# Redesigning a nanobody against UPF0102 protein PCC7418_1074

The target is UPF0102 protein PCC7418_1074, from Cyanobacteriota.

Target sequence: MVSLGELGEQVTAQWLQGQGWEILASRWRCRWGELDLVAYDRASTLSFVEVKTRQSRNWDADGLLAITSQKQRKLYRSAQMFLSAYPQFSELICRFDLALVKARLLSSERDCKTSLPPVTLNSPIFYHGYELTLTTYLEGID

Starting nanobody, numbered sequentially along the chain: QVQLVESGGGLVQPGRSLRLSCAASGYSIIYHTAAWYRQAPGKQRELVASILSSRFPNYADSVKGRFTISRDNGKNTVYLQMNSLKPEDTAVYYCNVNNGQYWGQGTQVTVSS

The structures, and every verdict on whether binding rises, falls or holds, are computed rather than measured.

## Gly26→Pro/Ser54→Arg

With proline in CDR1 and arginine in CDR2, predicted binding is essentially unchanged. Gly26 only grazes the target's Val2, and proline instead brushes its Lys113, Thr114 and His128. The nanobody's neighboring Tyr27 trades packing against target Glu6 for packing against His128.

Arg54 might be expected to pair with the target's Glu22, but it makes only the faint contact that serine did. The starting design remains the parent sequence.

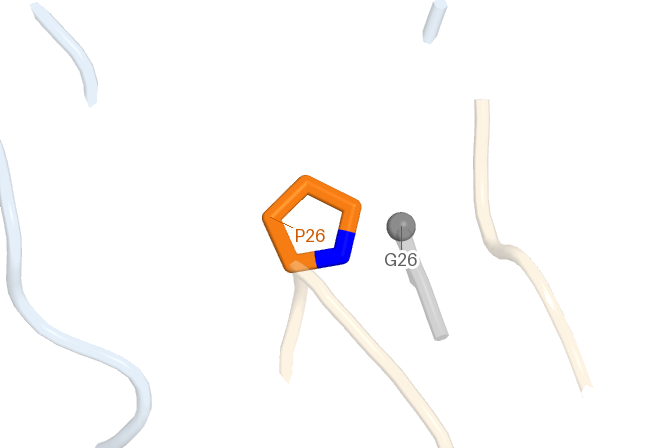
Gly26→Pro, with the old side chain gray and the new one orange; target residues are blue in these close-ups, but none is near enough to be drawn here. In every panel, a dashed line is a polar contact in that particular model; the discussion ignores those that don't recur across predictions.

## Thr33→Tyr

This CDR1 substitution underperforms in silico. Threonine sits at the edge of contact with the target's Ala25 and Trp28, whereas tyrosine packs against Trp28. The nanobody's Tyr27 and Asn99 also gain packing, against target Gln10 and Arg29 respectively. These gains don't explain the decline, and the substitution is dropped.

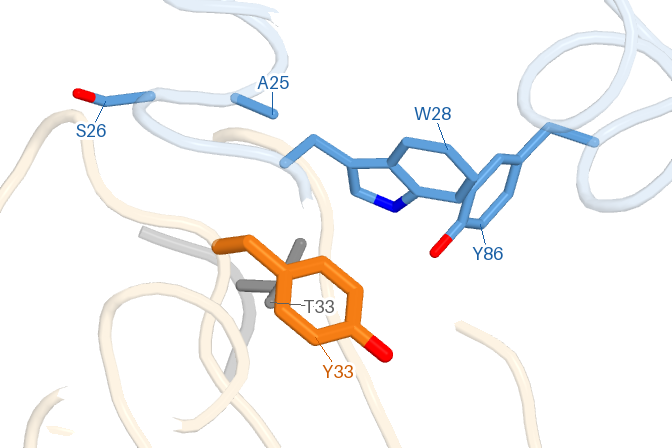
Thr33→Tyr beside target Ala25, Ser26, Trp28 and Tyr86.

## Leu52→Ala

Predicted binding is far weaker with alanine at this CDR2 position. Leu52 rests on a hydrophobic patch formed by the target's Leu24, Phe82, Tyr86 and Phe89. The candidate cannot be placed reliably on the target, so its contacts are unknown, but a lone methyl group probably leaves much of that patch uncovered.

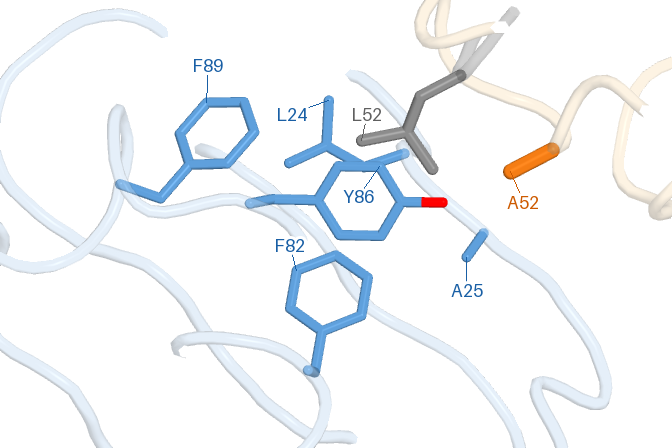
Leu52→Ala with target Leu24, Ala25, Phe82, Tyr86 and Phe89.

## Leu52→Tyr

The calculation strongly disfavors tyrosine here, and again no trustworthy complex emerges. An aromatic ring could in principle suit the target's three aromatic residues, but this one is longer and flatter than leucine and carries a polar hydroxyl. The patch may need a particular shape, so Leu52 stays.

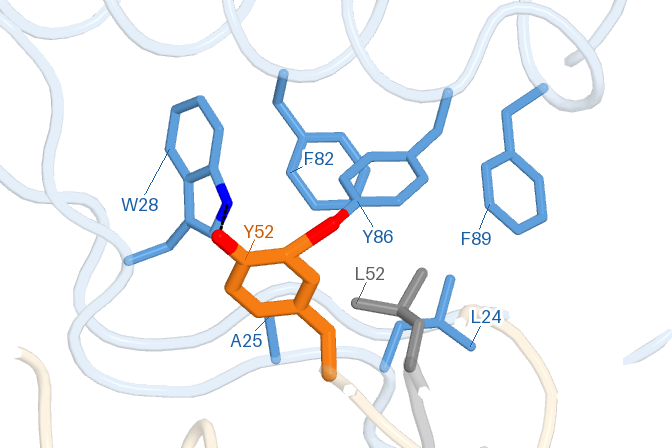
Leu52→Tyr with target Leu24, Ala25, Trp28, Phe82, Tyr86 and Phe89.

## Arg55→Tyr/Phe56→Met

Computed binding goes down sharply for this CDR2 pair. In the parent sequence, Arg55 forms a salt bridge with the target's Glu22, despite lying near the like charge of its Arg42. Phe56 packs against target Leu24, Tyr40 and Phe89.

The candidate gives up both a positive charge and a rigid hydrophobic ring, and its binding mode is left unresolved. Either change could be responsible, and neither is kept.

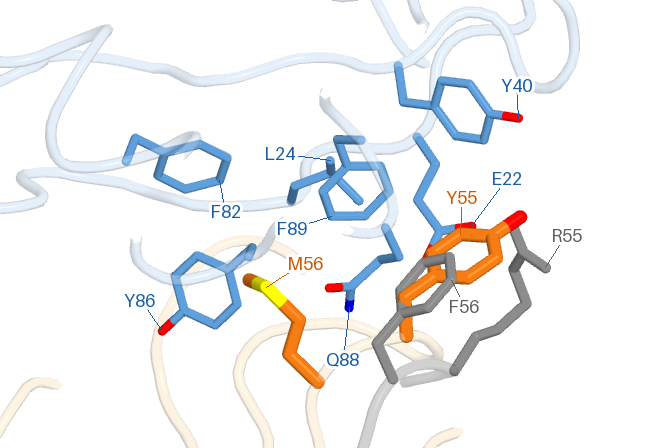
Arg55→Tyr/Phe56→Met with target Glu22, Leu24, Tyr40, Phe82, Tyr86, Gln88 and Phe89.

## Tyr27→Leu

The predicted effect of this CDR1 substitution is negative. Tyr27 packs against the target's Val2 and Glu6 and hydrogen-bonds to Glu6. Leucine, shorter and without a hydroxyl, hardly reaches the glutamate, which plausibly accounts for the decline.

Elsewhere, the nanobody's Tyr31 loses a hydrogen bond to target Gln14 and its Ser53 stops packing against Glu22, although its Asn98 gains a bond to the backbone of target Arg27. Tyrosine is retained.

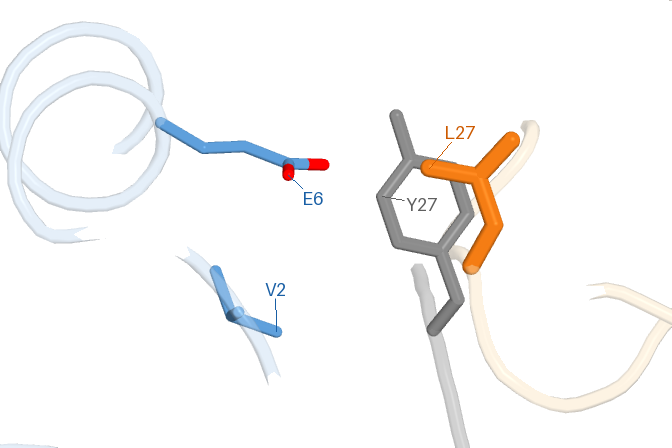
Tyr27→Leu next to target Val2 and Glu6.

## Thr33→Glu

With glutamate at this CDR1 position, the candidate outperforms the parent sequence in silico. Where threonine made only glancing contacts, Glu33 packs against the target's Trp28 and Tyr86 and hydrogen-bonds to both. The nanobody's Ser50 also gains a hydrogen bond to Tyr86.

Tryptophan and tyrosine are largely hydrophobic, but each has a hydrogen-bond donor: an indole NH and a hydroxyl. Glutamate appears to have the reach and the acceptor oxygens to serve both. This candidate becomes the parent sequence.

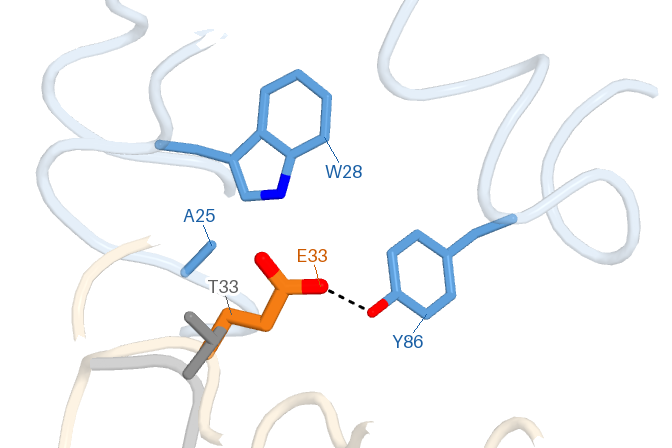
Thr33→Glu beside target Ala25, Trp28 and Tyr86.

## Pro57→Ala

Predicted binding is stronger after this CDR2 substitution. Proline has no consistent contact with the target, and alanine only skims its Gln88, so the larger changes lie elsewhere. The nanobody gains hydrogen bonds from Ser53 to the backbone of target Ile23, from Ser54 to Glu22, and from Asn58 to the backbone of Ala85. Its Ser53 lets go of Glu22, and its Tyr31 loses the bond to Gln14.

A small residue free of proline's backbone constraint may let the loop settle more comfortably. Ala57 is carried forward alongside Glu33.

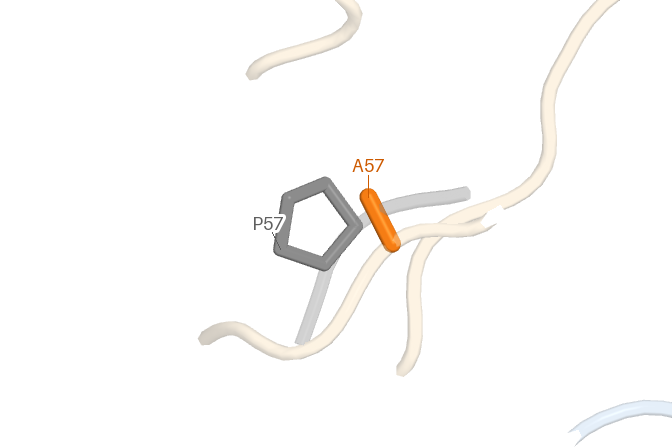
Pro57→Ala, with no target residue near enough to be drawn.

## Glu33→Val

Valine in CDR1 is disfavored by the calculation. It still packs against the target's Trp28, but loses both of glutamate's hydrogen bonds and the packing against Tyr86. The nanobody's Ser50 and Ser54 also lose their bonds to target Tyr86 and Glu22, while its Asn98 gains packing against Arg29.

As with tyrosine earlier, touching Trp28 is not enough, which suggests that the polar contacts are what make glutamate useful. Glu33 stays.

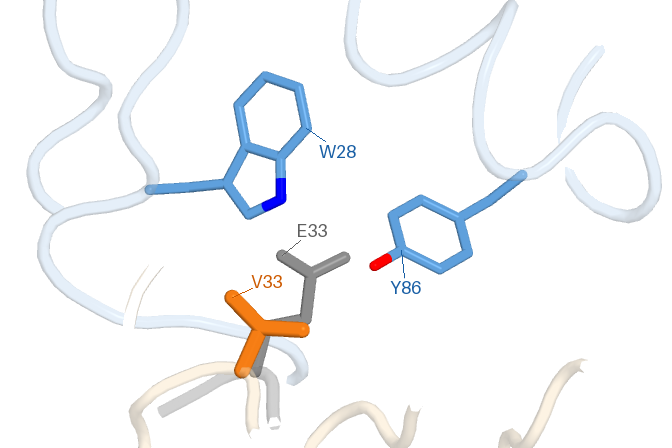
Glu33→Val beside target Trp28 and Tyr86.

## Ser50→Asp/Asn99→Gln

Computed binding goes down with these substitutions in CDR2 and CDR3. Asp50 keeps serine's hydrogen bond to the target's Tyr86 and adds packing there. Gln99 keeps asparagine's packing and backbone hydrogen bond with target Arg29, and also reaches Trp28. The nanobody's His32 gains a bond to target Glu6.

The contacts don't account for the result. Asp50 may put a second negative charge too near the nanobody's Glu33, but the two substitutions are not tested separately. Both are discarded.

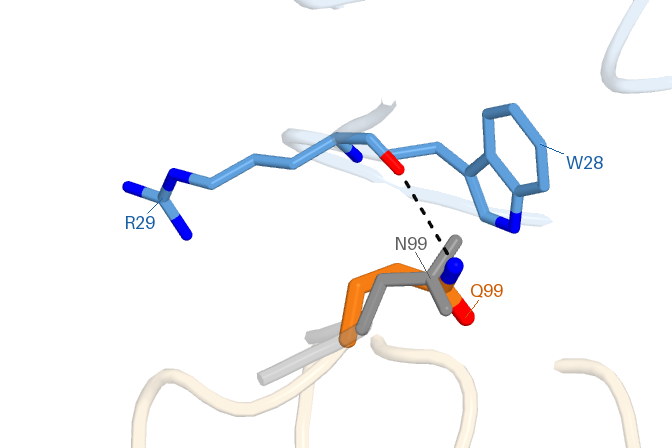
Asn99→Gln with target Trp28 and Arg29.

## Ser54→Tyr

The predicted effect in CDR2 is about neutral. Serine's hydrogen bond to the target's Glu22 gives way to light contacts with Gln17, Glu22 and Ile23, and the nanobody's Ser53 loses its bond to the Ile23 backbone. Together with the earlier arginine candidate, this suggests that position 54 has room for large side chains but gains little from them. The parent sequence is unchanged.

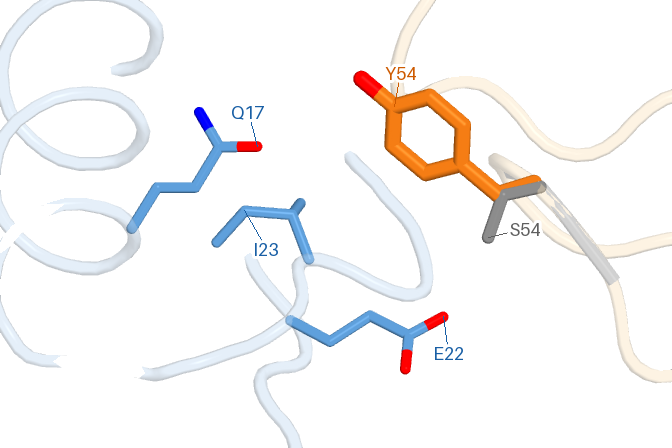
Ser54→Tyr near target Gln17, Glu22 and Ile23.

## Leu52→Trp

This CDR2 candidate underperforms by a wide margin in silico, with no dependable placement on the target. Tryptophan offers plenty of hydrophobic surface, but its double ring probably cannot fit where leucine meets the target's Leu24, Phe82, Tyr86 and Phe89. Leucine is kept.

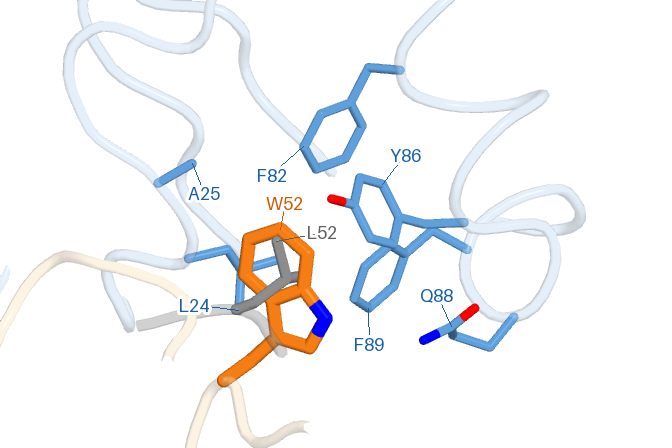
Leu52→Trp with target Leu24, Ala25, Phe82, Tyr86, Gln88 and Phe89.

## Leu52→Glu

Predicted binding is much weaker with glutamate, and the modelled complex is too uncertain to read. Glutamate is close to leucine in size, but burying a carboxylate against a mostly nonpolar patch would cost it its water with little in return. What suits nanobody position 33 does not transfer here, although both positions border the target's Tyr86.

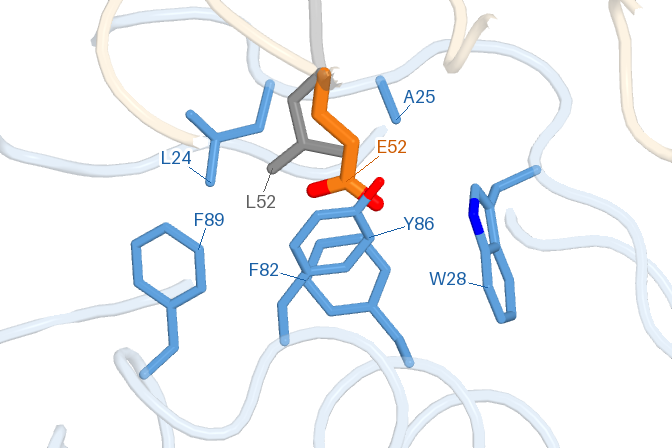
Leu52→Glu laid onto the parent sequence's pose, with target Leu24, Ala25, Trp28, Phe82, Tyr86 and Phe89.

## Ser53→Ala/Gln101→Glu

The calculation favors this pair of CDR2 and CDR3 substitutions. Ala53 loses serine's hydrogen bond to the backbone of target Ile23, but keeps the packing and the backbone-to-backbone bond with Leu24. Gln101 packs against the target's Arg29, whereas Glu101 has no lasting contact.

The contacts alone don't explain the gain. Alanine may suit the nonpolar Leu24, or glutamate may feel a longer-range attraction to target Arg27 and Arg29, but neither substitution can be credited individually. Both join the parent sequence.

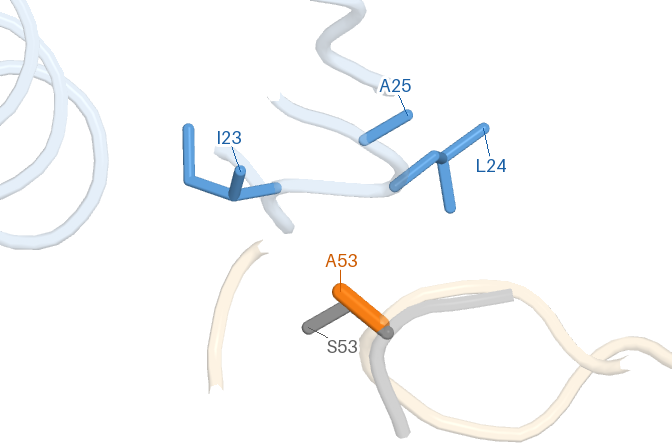
Ser53→Ala against target Ile23, Leu24 and Ala25.

## Glu33→Tyr/Ala57→Gln

The predicted effect of these CDR1 and CDR2 substitutions is strongly negative. Tyr33 only brushes the target's Trp28 and Tyr86, forfeiting glutamate's packing and hydrogen bonds. Gln57 lacks even alanine's light contact with target Tyr86 and Gln88.

The nanobody's Ser50 and Asn58 also lose their hold on Tyr86, and its Phe56 comes away from target Tyr40, while its Glu101 gains packing against Arg29. Losing the network around Tyr86 is a likely cause, though the blame cannot be divided between the substitutions. Neither is adopted.

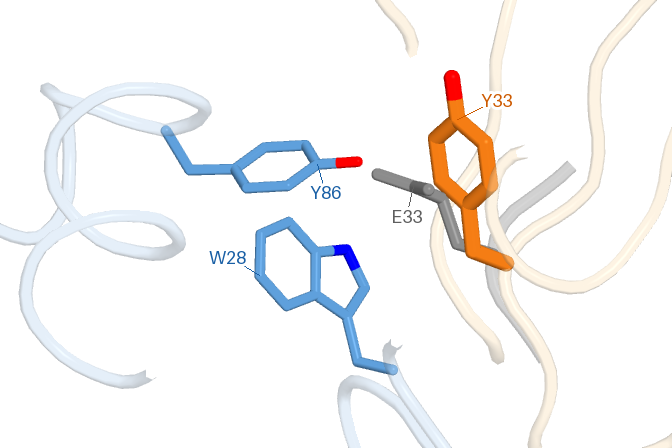
Glu33→Tyr beside target Trp28 and Tyr86.

## Asn98→Gly

Glycine in CDR3 underperforms in silico. Asn98 packs against the target's Trp28 and Arg29 and hydrogen-bonds to the Arg29 backbone, while glycine makes only marginal contact with target Arg27 and Arg29. The nanobody's Asn99 picks up packing against Trp28, but its Tyr27 loses packing against Glu6. The asparagine side chain seems to help secure CDR3 on this target strand, and it stays.

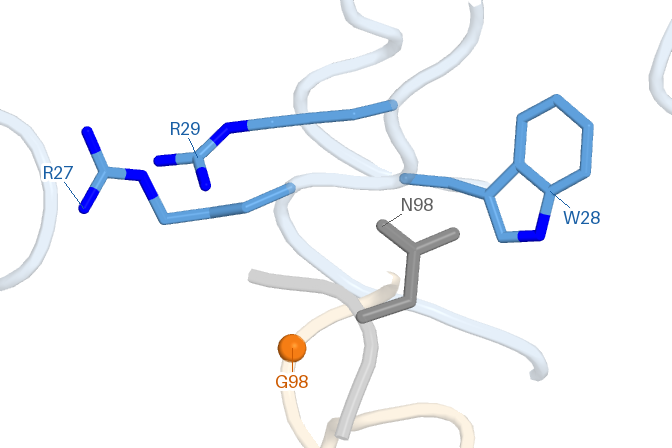
Asn98→Gly with target Arg27, Trp28 and Arg29.

## Leu52→Phe

Computed binding goes down steeply with phenylalanine in CDR2, and no convincing complex is found. With neither a hydroxyl nor a charge, phenylalanine shows that hydrophobicity alone is insufficient. The target's Leu24, Phe82, Tyr86 and Phe89 appear to need leucine's size and branched shape as well.

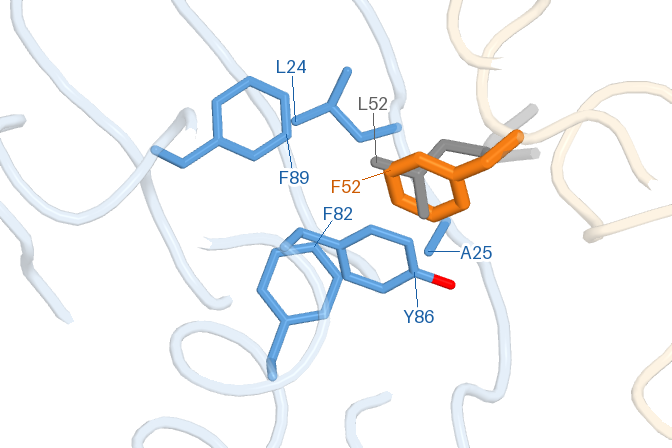
Leu52→Phe with target Leu24, Ala25, Phe82, Tyr86 and Phe89.

## Ala57→Leu

This CDR2 substitution is heavily disfavored by the calculation. Alanine lightly touches the target's Tyr86 and Gln88, while leucine finds no steady partner. The nanobody also loses Glu33's packing against target Trp28, Ser50's hydrogen bond to Tyr86 and Ala53's backbone bond with Leu24, gaining only a bond from Asn98 to the backbone of target Arg27.

Position 57 seems to act through the arrangement of the loop, which a bulky side chain may disturb. Alanine is retained.

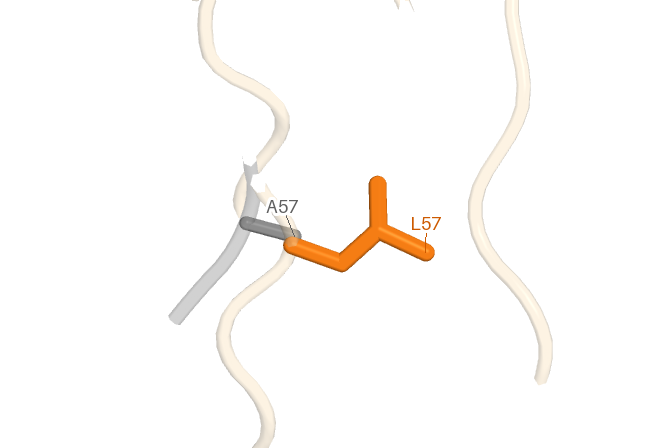
Ala57→Leu, with no target residue close enough to be drawn.

## The final design

The best design carries Thr33→Glu/Ser53→Ala/Pro57→Ala/Gln101→Glu. Its predicted binding is far stronger than that of the starting nanobody, and its interface is modelled with confidence.

Final sequence: QVQLVESGGGLVQPGRSLRLSCAASGYSIIYHEAAWYRQAPGKQRELVASILASRFANYADSVKGRFTISRDNGKNTVYLQMNSLKPEDTAVYYCNVNNGEYWGQGTQVTVSS

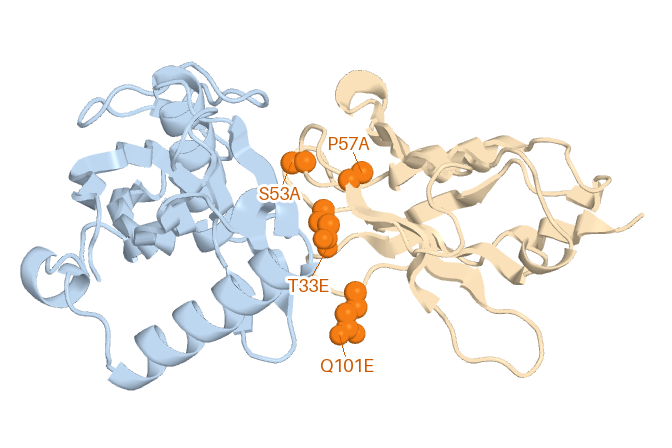
The final complex, with the target pale blue, the nanobody pale orange and the side chains that differ from the start as orange spheres.

## What this target wants from a binder

The predictions favor leucine at nanobody position 52, on the target's Leu24, Phe82, Tyr86 and Phe89. Alanine, glutamate and all three aromatic replacements sharply weaken predicted binding. Nearby, nanobody Phe56 covers target Leu24, Tyr40 and Phe89, and Arg55 pairs with Glu22; replacing the two together is similarly costly.

At the target's Trp28 and Tyr86, the predictions favor a hydrogen-bond acceptor with reach. Nanobody Glu33 fills that role, supported by Ser50 and Asn58 at Tyr86, while valine and tyrosine at position 33 do worse.

Along the target's strand, the nanobody's Tyr31 and Ala53 pair backbone to backbone with Ser26 and Leu24, and its Asn98 bonds to the Arg29 backbone. Tyr31 also meets the target's helix at Ala13 and Gln17, and Tyr27 bonds to Glu6. The calculation prefers tyrosine to leucine at 27 and asparagine to glycine at 98.

Finally, the predictions favor small, unconstrained alanine at nanobody position 57, while position 54 is tolerant. Ala53 and Glu101 are supported only as a pair. Things to avoid are bulk at 57, the Asp50/Gln99 combination, and any of the tested departures from leucine at 52.